# Shaping a minibinder against a head-tail connector protein

The target, a head-tail connector protein from Dethiosulfovibrionaceae: MTVTEPITLDEAKAHLRVEFADDDAYISALITAAREYAEAFQNRLIAARTWGEGETAPEGETVEPAGAMERQAMLLLIGHWYANREAVAVGASGSEVPLAATELLYFNRRWPV

The starting binder, of 70 residues: DEEKEKIFEIIIEYLEKEDTEKAEKLLAVYVKILLNNDFDPKILEKIKELSEKYPEYEKYYEELYKYFFQ

Predicted starting complex, target first:
Amino acid sequence: MTVTEPITLDEAKAHLRVEFADDDAYISALITAAREYAEAFQNRLIAARTWGEGETAPEGETVEPAGAMERQAMLLLIGHWYANREAVAVGASGSEVPLAATELLYFNRRWPV
Amino acid sequence: DEEKEKIFEIIIEYLEKEDTEKAEKLLAVYVKILLNNDFDPKILEKIKELSEKYPEYEKYYEELYKYFFQ
């Protein structure tokens, strides 16, 4: 299975105003983390998945591609994480997620049944 | 799941370079994903492996384990 990230490395670097390549692996990791955060927050898959030959998508799982709100939220998350120190914490919030990002992600959040 | 393997390899690379700030940023994000959403056994497994190499992260694993299995 291959995942195509909704935010490309070039898009993230443009948002961050980074022109050098030294942090490419780090920024790519932040892109993946932002997408996984958004998917977990919205309880749905938003990045295109490509299944190998002879594979089938799991039943009941469909990708609903990231829209403008999800893309903007992911860019905000990437920018926040790139610029700020994060503390690792369990049980209490040790770091902040930008309020604007969570506001954007609420619009398409799936309801629990 | 391959994505989680890749991310934790990057975390370890930064720890080996003594860039703990970048390593801990990525770790913190994945801990938040684990805590705020459906349990993901792969993330917890990778944190356990990380704590075995770097004992300063062992209490993270212990706190997460208690959170999910108590």

The binder lays its first two helices against the target helix running through Tyr26, Ala29, Ala33 and Glu36. Helix 2 also reaches target Trp81 and Arg85, and helix 4 meets target Val88 to Val90. All structures and outcomes here come from calculation, with no experimental test. Each step alters the parent, the best design so far, and a variant is carried forward only if it improves on that parent.

## Helix 2 and its neighbours

Step 1. Binder Lys32, in helix 2, only grazes target Ser95. What does K32A do?

Prediction: The variant is a poorer predicted binder, with no reliable pose. So slight a contact does not explain the loss.

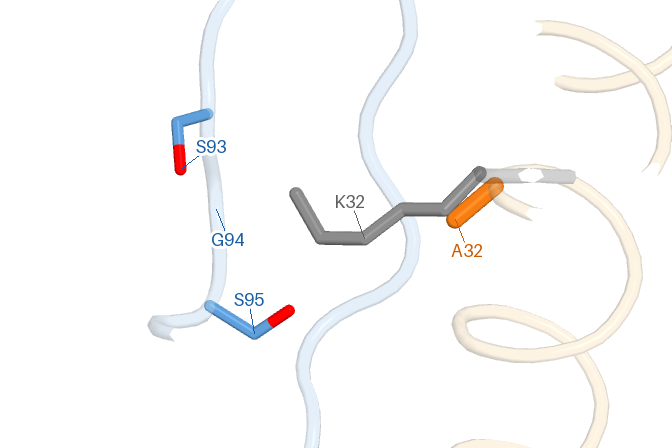
K32A near target Ser93, Gly94 and Ser95, with the old side chain gray, the new one orange and target residues blue. Dashes in these pictures mark polar contacts in a single prediction; a bond that most other predictions lack is treated as absent in the text.

Step 2. What about K22M with L35I, where helix 2's Lys22 rests on target Tyr26 and Leu35 on target Val90?

Prediction: This is a poorer predicted binder, and its placement is uncertain. Lost charge or added branching could be responsible.

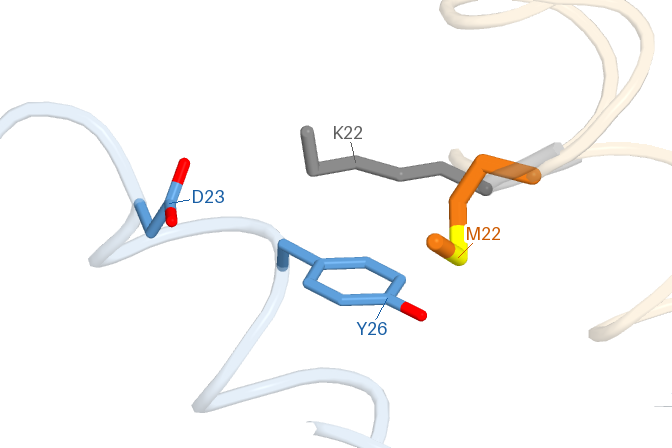
K22M beside target Asp23 and Tyr26.

Step 3. Binder Glu2 brushes target Met1, and Tyr14 in helix 1 lies against target Tyr26. How do E2R and Y14E fare?

Prediction: They give a poorer predicted binder that docks unreliably. Losing the aromatic pairing is one possible cause.

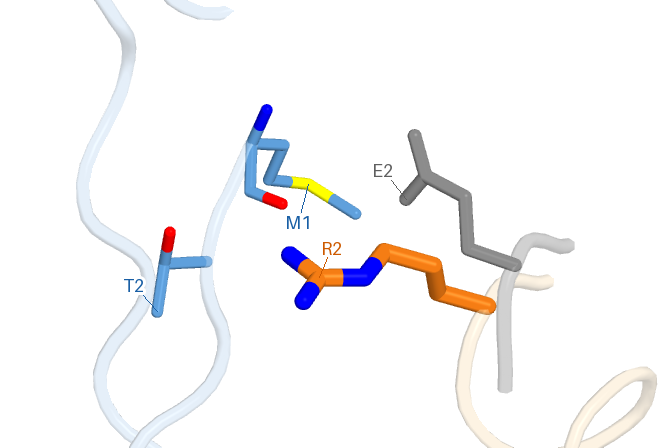
E2R beside target Met1 and Thr2.

Step 4. What follows from K4Y and K22R, given binder Lys4's salt bridge to target Glu36 and Lys22's contact with target Tyr26?

Prediction: A poorer predicted binder results, without a dependable pose. Tyrosine cannot form the salt bridge, which may matter here.

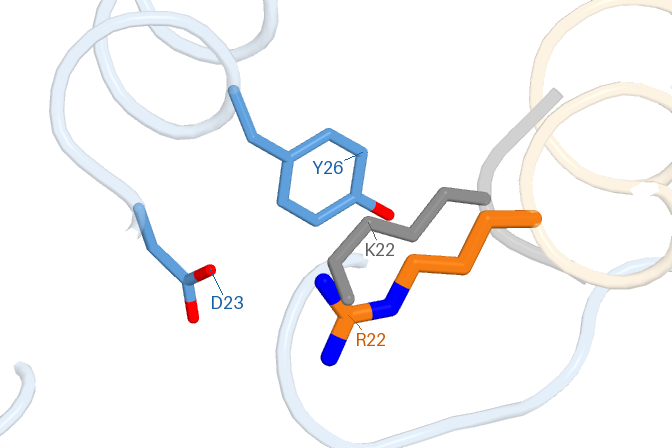
K22R beside target Asp23 and Tyr26.

Step 5. Binder Glu21 and Lys32 lightly touch target Arg85 and Ser95, respectively. What happens with E21K and K32Y?

Prediction: The pair makes a poorer predicted binder, with docking in doubt. Lys21 might repel the arginine, though neither substitution is tested alone.

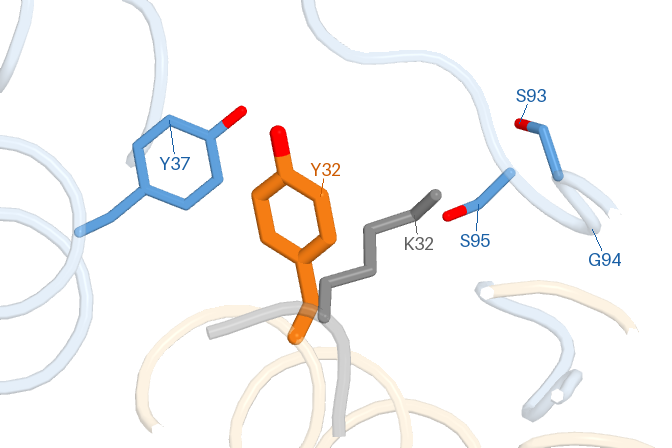
K32Y near target Tyr37 and Ser93 to Ser95.

Step 6. And V31T with K32R, where binder Val31 skims target Val88 and Ala89, and Lys32 skims target Ser95?

Prediction: No trustworthy pose emerges for this poorer predicted binder. The faint original contacts offer little explanation.

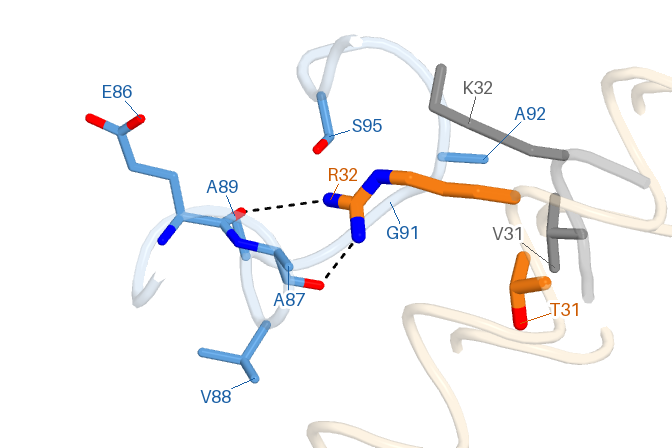
V31T and K32R near target Val88, Ala89 and Ser95.

Step 7. Binder Lys25 lies on target Tyr26 and Arg85 and hydrogen-bonds to the backbone of target Tyr82 and Asn84. Binder Val29 touches target Trp81. What do K25I and V29A change?

Prediction: The variant is a better predicted binder and becomes the parent. Ile25 contacts target Tyr26, Trp81 and Arg85, Ala29 still meets that tryptophan, and Lys32 gains target Val97. A hydrophobic side chain beside a small one plausibly fits the indole ring well enough to offset the lost hydrogen bonds.

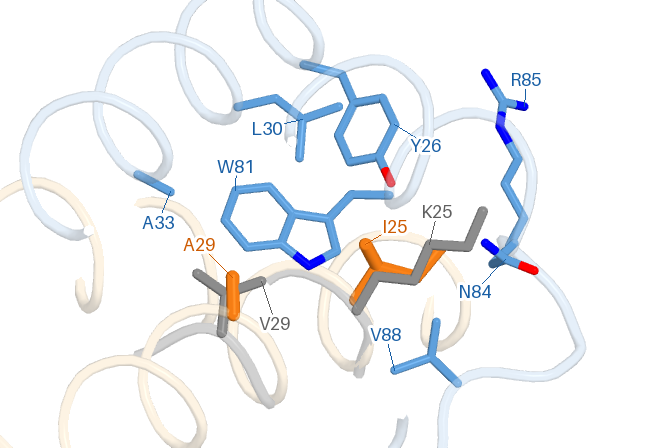
K25I and V29A near target Tyr26, Trp81 and Arg85.

## The N-terminus and the face of helix 2

Step 8. Binder Glu3 touches target Val3 and forms a salt bridge with target Arg35, close to target Glu36. What does E3S bring?

Prediction: It yields a better predicted binder, the new parent. Ser3 hydrogen-bonds to target Arg35, probably keeping a polar link while avoiding repulsion from Glu36. The gain comes despite Ile25 losing target Tyr26 and Arg85.

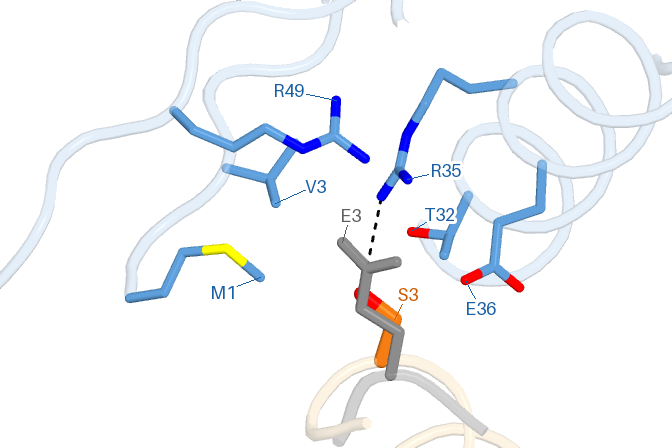
E3S near target Val3, Arg35 and Glu36.

Step 9. Binder Lys22 now pairs with target Asp23 and rests on target Tyr26, while Ala28 meets target Val88. How do K22R and A28I compare?

Prediction: Together they make a poorer predicted binder. Arg22 keeps both contacts, while Ile28 lies on target Gly91. Binder Glu21 gains a salt bridge to target Arg85, but Ile25, Val31 and Ile33 lose some packing, perhaps because the bulkier Ile28 disturbs the helix's seating.

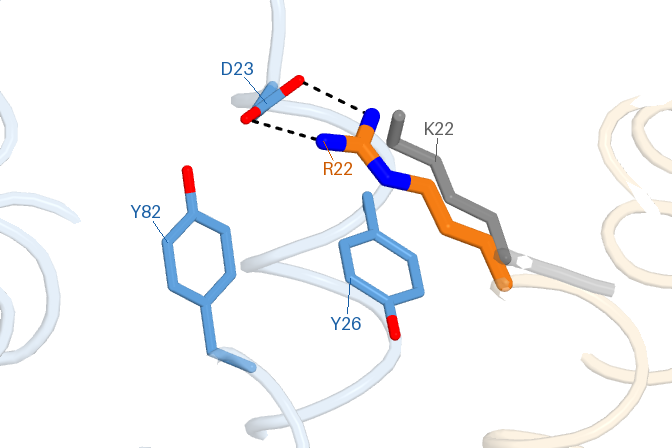
K22R near target Asp23, Tyr26 and Tyr82.

Step 10. Binder Leu26 nestles against target Tyr26, Ala29 and Leu30, and helix 4's Leu64 grazes target Val90 and Ala92. What of L26F with L64G?

Prediction: This is a far poorer predicted binder, with no credible pose. Phenylalanine may crowd the patch, and glycine may destabilize helix 4.

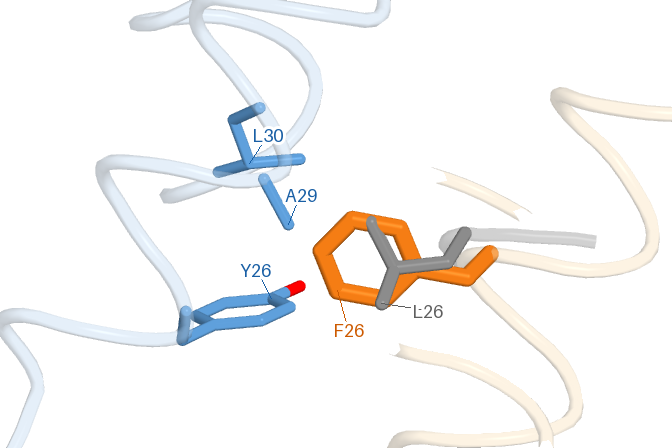
L26F against target Tyr26, Ala29 and Leu30.

Step 11. Binder Asp1 has no steady partner, while Lys32 contacts target Tyr37 and Val97 and hydrogen-bonds to the backbone of target Ser95. What comes of D1S and K32A?

Prediction: Predicted binding is about unchanged, so the parent stays. Ser1 also lacks a partner, and Ala32 keeps only target Tyr37. Binder Ser3 switches from target Arg35 to Glu36, while Lys4 loses its salt bridge and Ala28 loses target Val88. These contacts appear dispensable here.

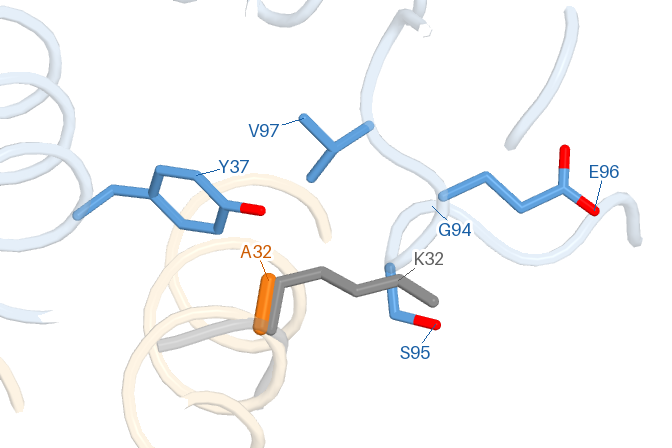
K32A near target Tyr37, Ser95 and Val97.

Step 12. What do E2P and L35K do, with binder Glu2 near the like charge of target Glu55 and Leu35 against target Ala92?

Prediction: A better predicted binder emerges and takes over as parent. Pro2 brushes target Met1, and Lys35 has no steady contact. The pose shifts: binder Lys6, Ile7 and Ile10 settle on target Thr32, Ala33 and Ala29, respectively, while Ser3's hydrogen bond and Lys4's salt bridge go. Less repulsion and a reseated helix 1 may explain the gain.

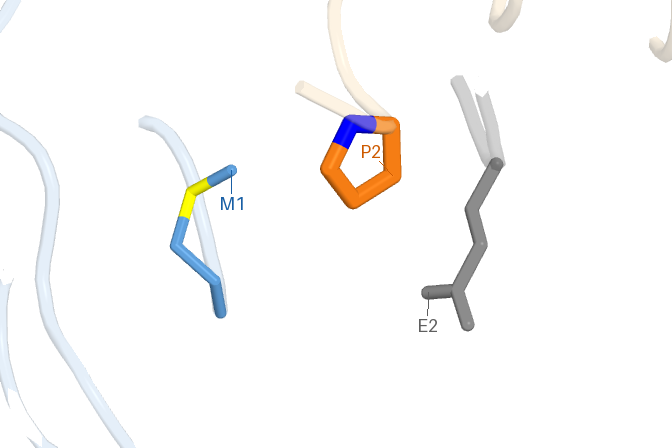
E2P beside target Met1.

Step 13. Binder Asp1 now forms a salt bridge with target Arg49, near target Glu61. How does D1S fare alone?

Prediction: The result is a far poorer predicted binder that cannot be placed reliably. Unlike in step 11, the aspartate has a partner, which may be why it now matters.

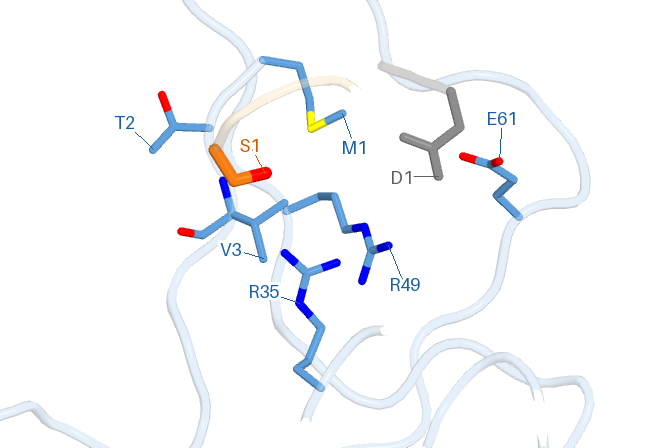
D1S near target Arg49 and Glu61.

## Helix 4 and the aromatic contacts

Step 14. Binder Tyr57, in helix 4, makes no lasting target contact. What is the effect of Y57F?

Prediction: The variant is neither a better nor a poorer predicted binder, and is set aside. Phe57 also stays clear of the target, so the hydroxyl seems unimportant, although Ile25 loses target Trp81.

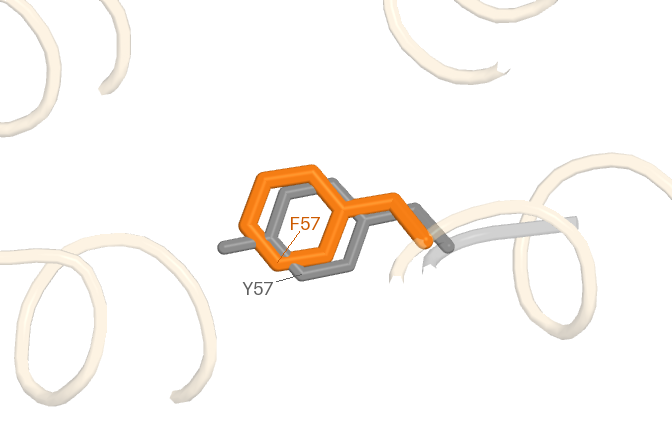
Y57F, with no target residue close enough to draw.

Step 15. What about E63T, where helix 4's Glu63 just reaches target Ser93?

Prediction: It makes a much poorer predicted binder, with an uncertain pose. The light contact hardly explains this, though threonine is shorter, uncharged and less suited to helices.

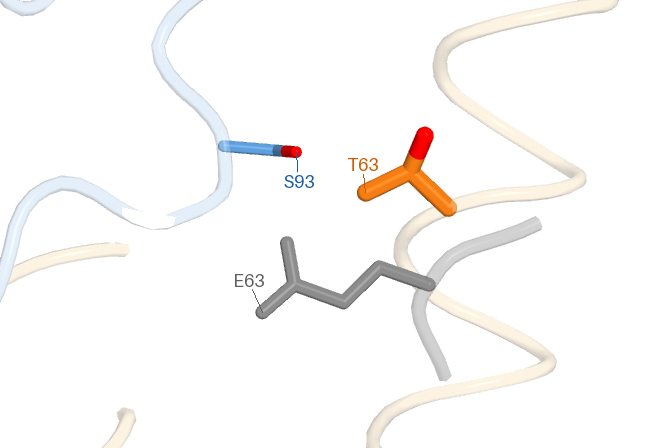
E63T beside target Ser93.

Step 16. Binder Ile25 sits against target Trp81, Arg85 and Val88, and Asn36 against target Ala40 and Phe41. What follows from I25E and N36L?

Prediction: Reliable docking is lost in a far poorer predicted binder. Burying a carboxylate against tryptophan and valine is probably costly, though Leu36 may contribute.

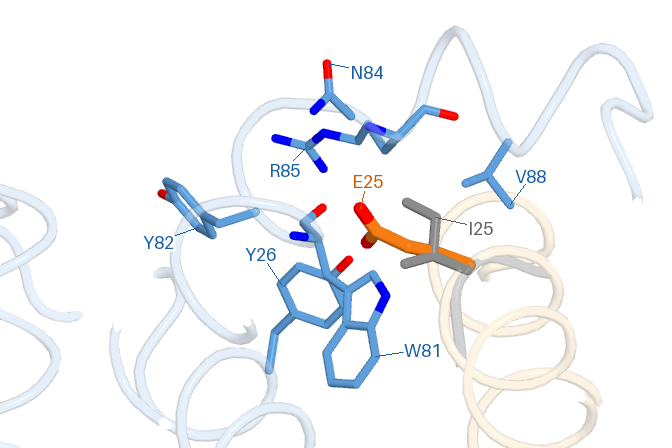
I25E near target Trp81, Arg85 and Val88.

Step 17. Binder Tyr14 lies on target Tyr26 and hydrogen-bonds to its backbone, while Glu63 grazes target Ser93. How do Y14W and E63G fare?

Prediction: This too is a far poorer predicted binder, lacking a dependable pose. Tryptophan has no hydroxyl for that bond, and glycine may loosen helix 4.

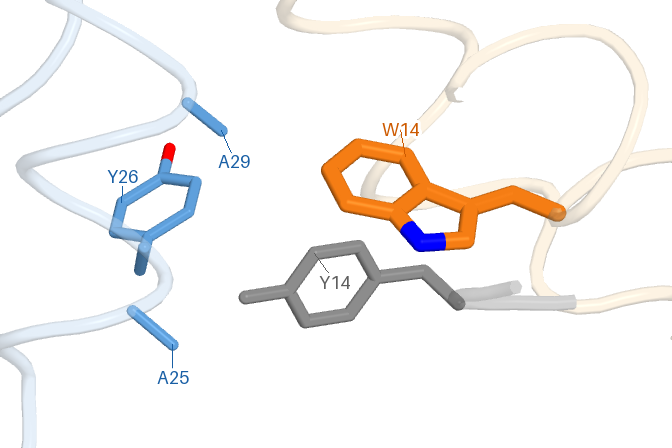
Y14W near target Ala25, Tyr26 and Ala29.

## Around target Tyr26 and the Ser95 loop

Step 18. Binder Lys22 rests on target Tyr26 near target Arg85. Lys32 contacts target Tyr37, Val97 and the Ser95 backbone. What do K22R and K32A do together?

Prediction: They produce a better predicted binder, which becomes the parent. Arg22 keeps target Tyr26 and forms a salt bridge with target Asp23, while Ala32 meets target Tyr37 and Ser95. Binder Val31 and Lys35 gain target Ser95, and Tyr60 gains target Gly94, suggesting that alanine lets the loop approach. Neither substitution featured in a gain earlier, so the benefit probably depends on their pairing or the shifted pose.

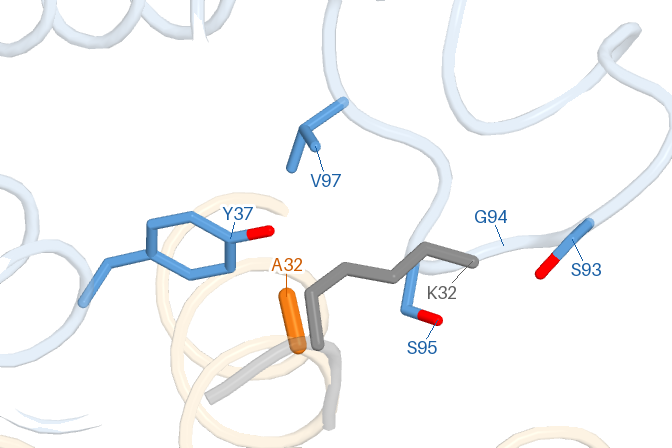
K32A near target Tyr37, Gly94 and Ser95.

Step 19. Binder Glu24 brushes target Val88, and Tyr60 lies on target Gly94. What happens with E24W and Y60N?

Prediction: The variant is a much poorer predicted binder, with its placement unresolved. Tryptophan may crowd the edge, or asparagine may cover the loop too sparsely.

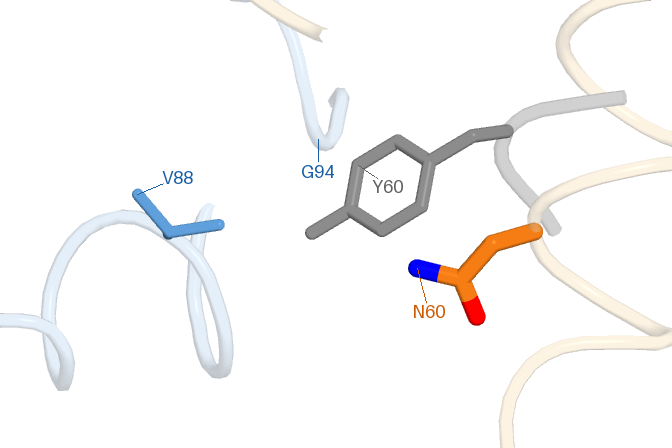
Y60N near target Val88 and Gly94.

## The whole interface

The best design comes from step 18 and carries E2P, E3S, K22R, K25I, V29A, K32A and L35K. It is a far better predicted binder than the start, with a confidently modelled interface.

Its sequence: DPSKEKIFEIIIEYLEKEDTERAEILLAAYVAILKNNDFDPKILEKIKELSEKYPEYEKYYEELYKYFFQ

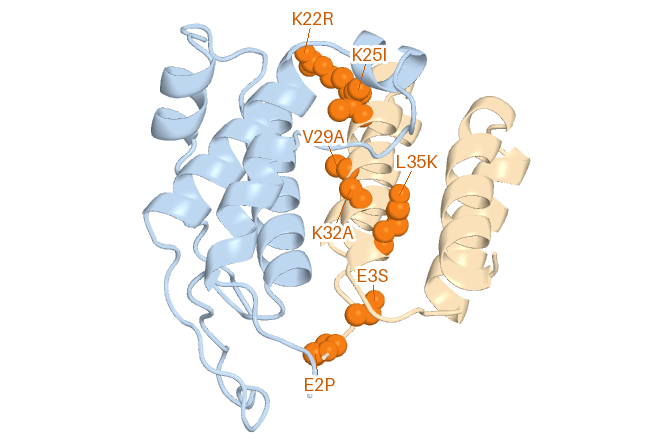
The final complex, with the target pale blue, the binder pale orange and side chains that differ from the start as orange spheres.

The predictions favor a hydrophobic centre: binder Ile25 and a small Ala29 at target Trp81, Leu26 at target Tyr26 and Ala29, and Ile33 at target Ala33 and Tyr37. Binder Ile7 and Ile10 extend this packing along the target helix, and Tyr14 offers a ring and a hydrogen bond to target Tyr26.

At the rim they favor matched charges, with binder Arg22 at target Asp23 and Glu21 at target Arg85, along with keeping Asp1. In the final pose, the target's Ser93 to Ser95 loop suits a small residue at binder position 32, Tyr60 for packing, and Lys35 and Glu63 for hydrogen bonds.

They disfavor acidic residues at binder positions 2, 3 and 25, extra bulk at 14, 24, 26 and 28, and shortening 60, 63 or 64. Most of these cautions come from paired substitutions, so they remain tentative.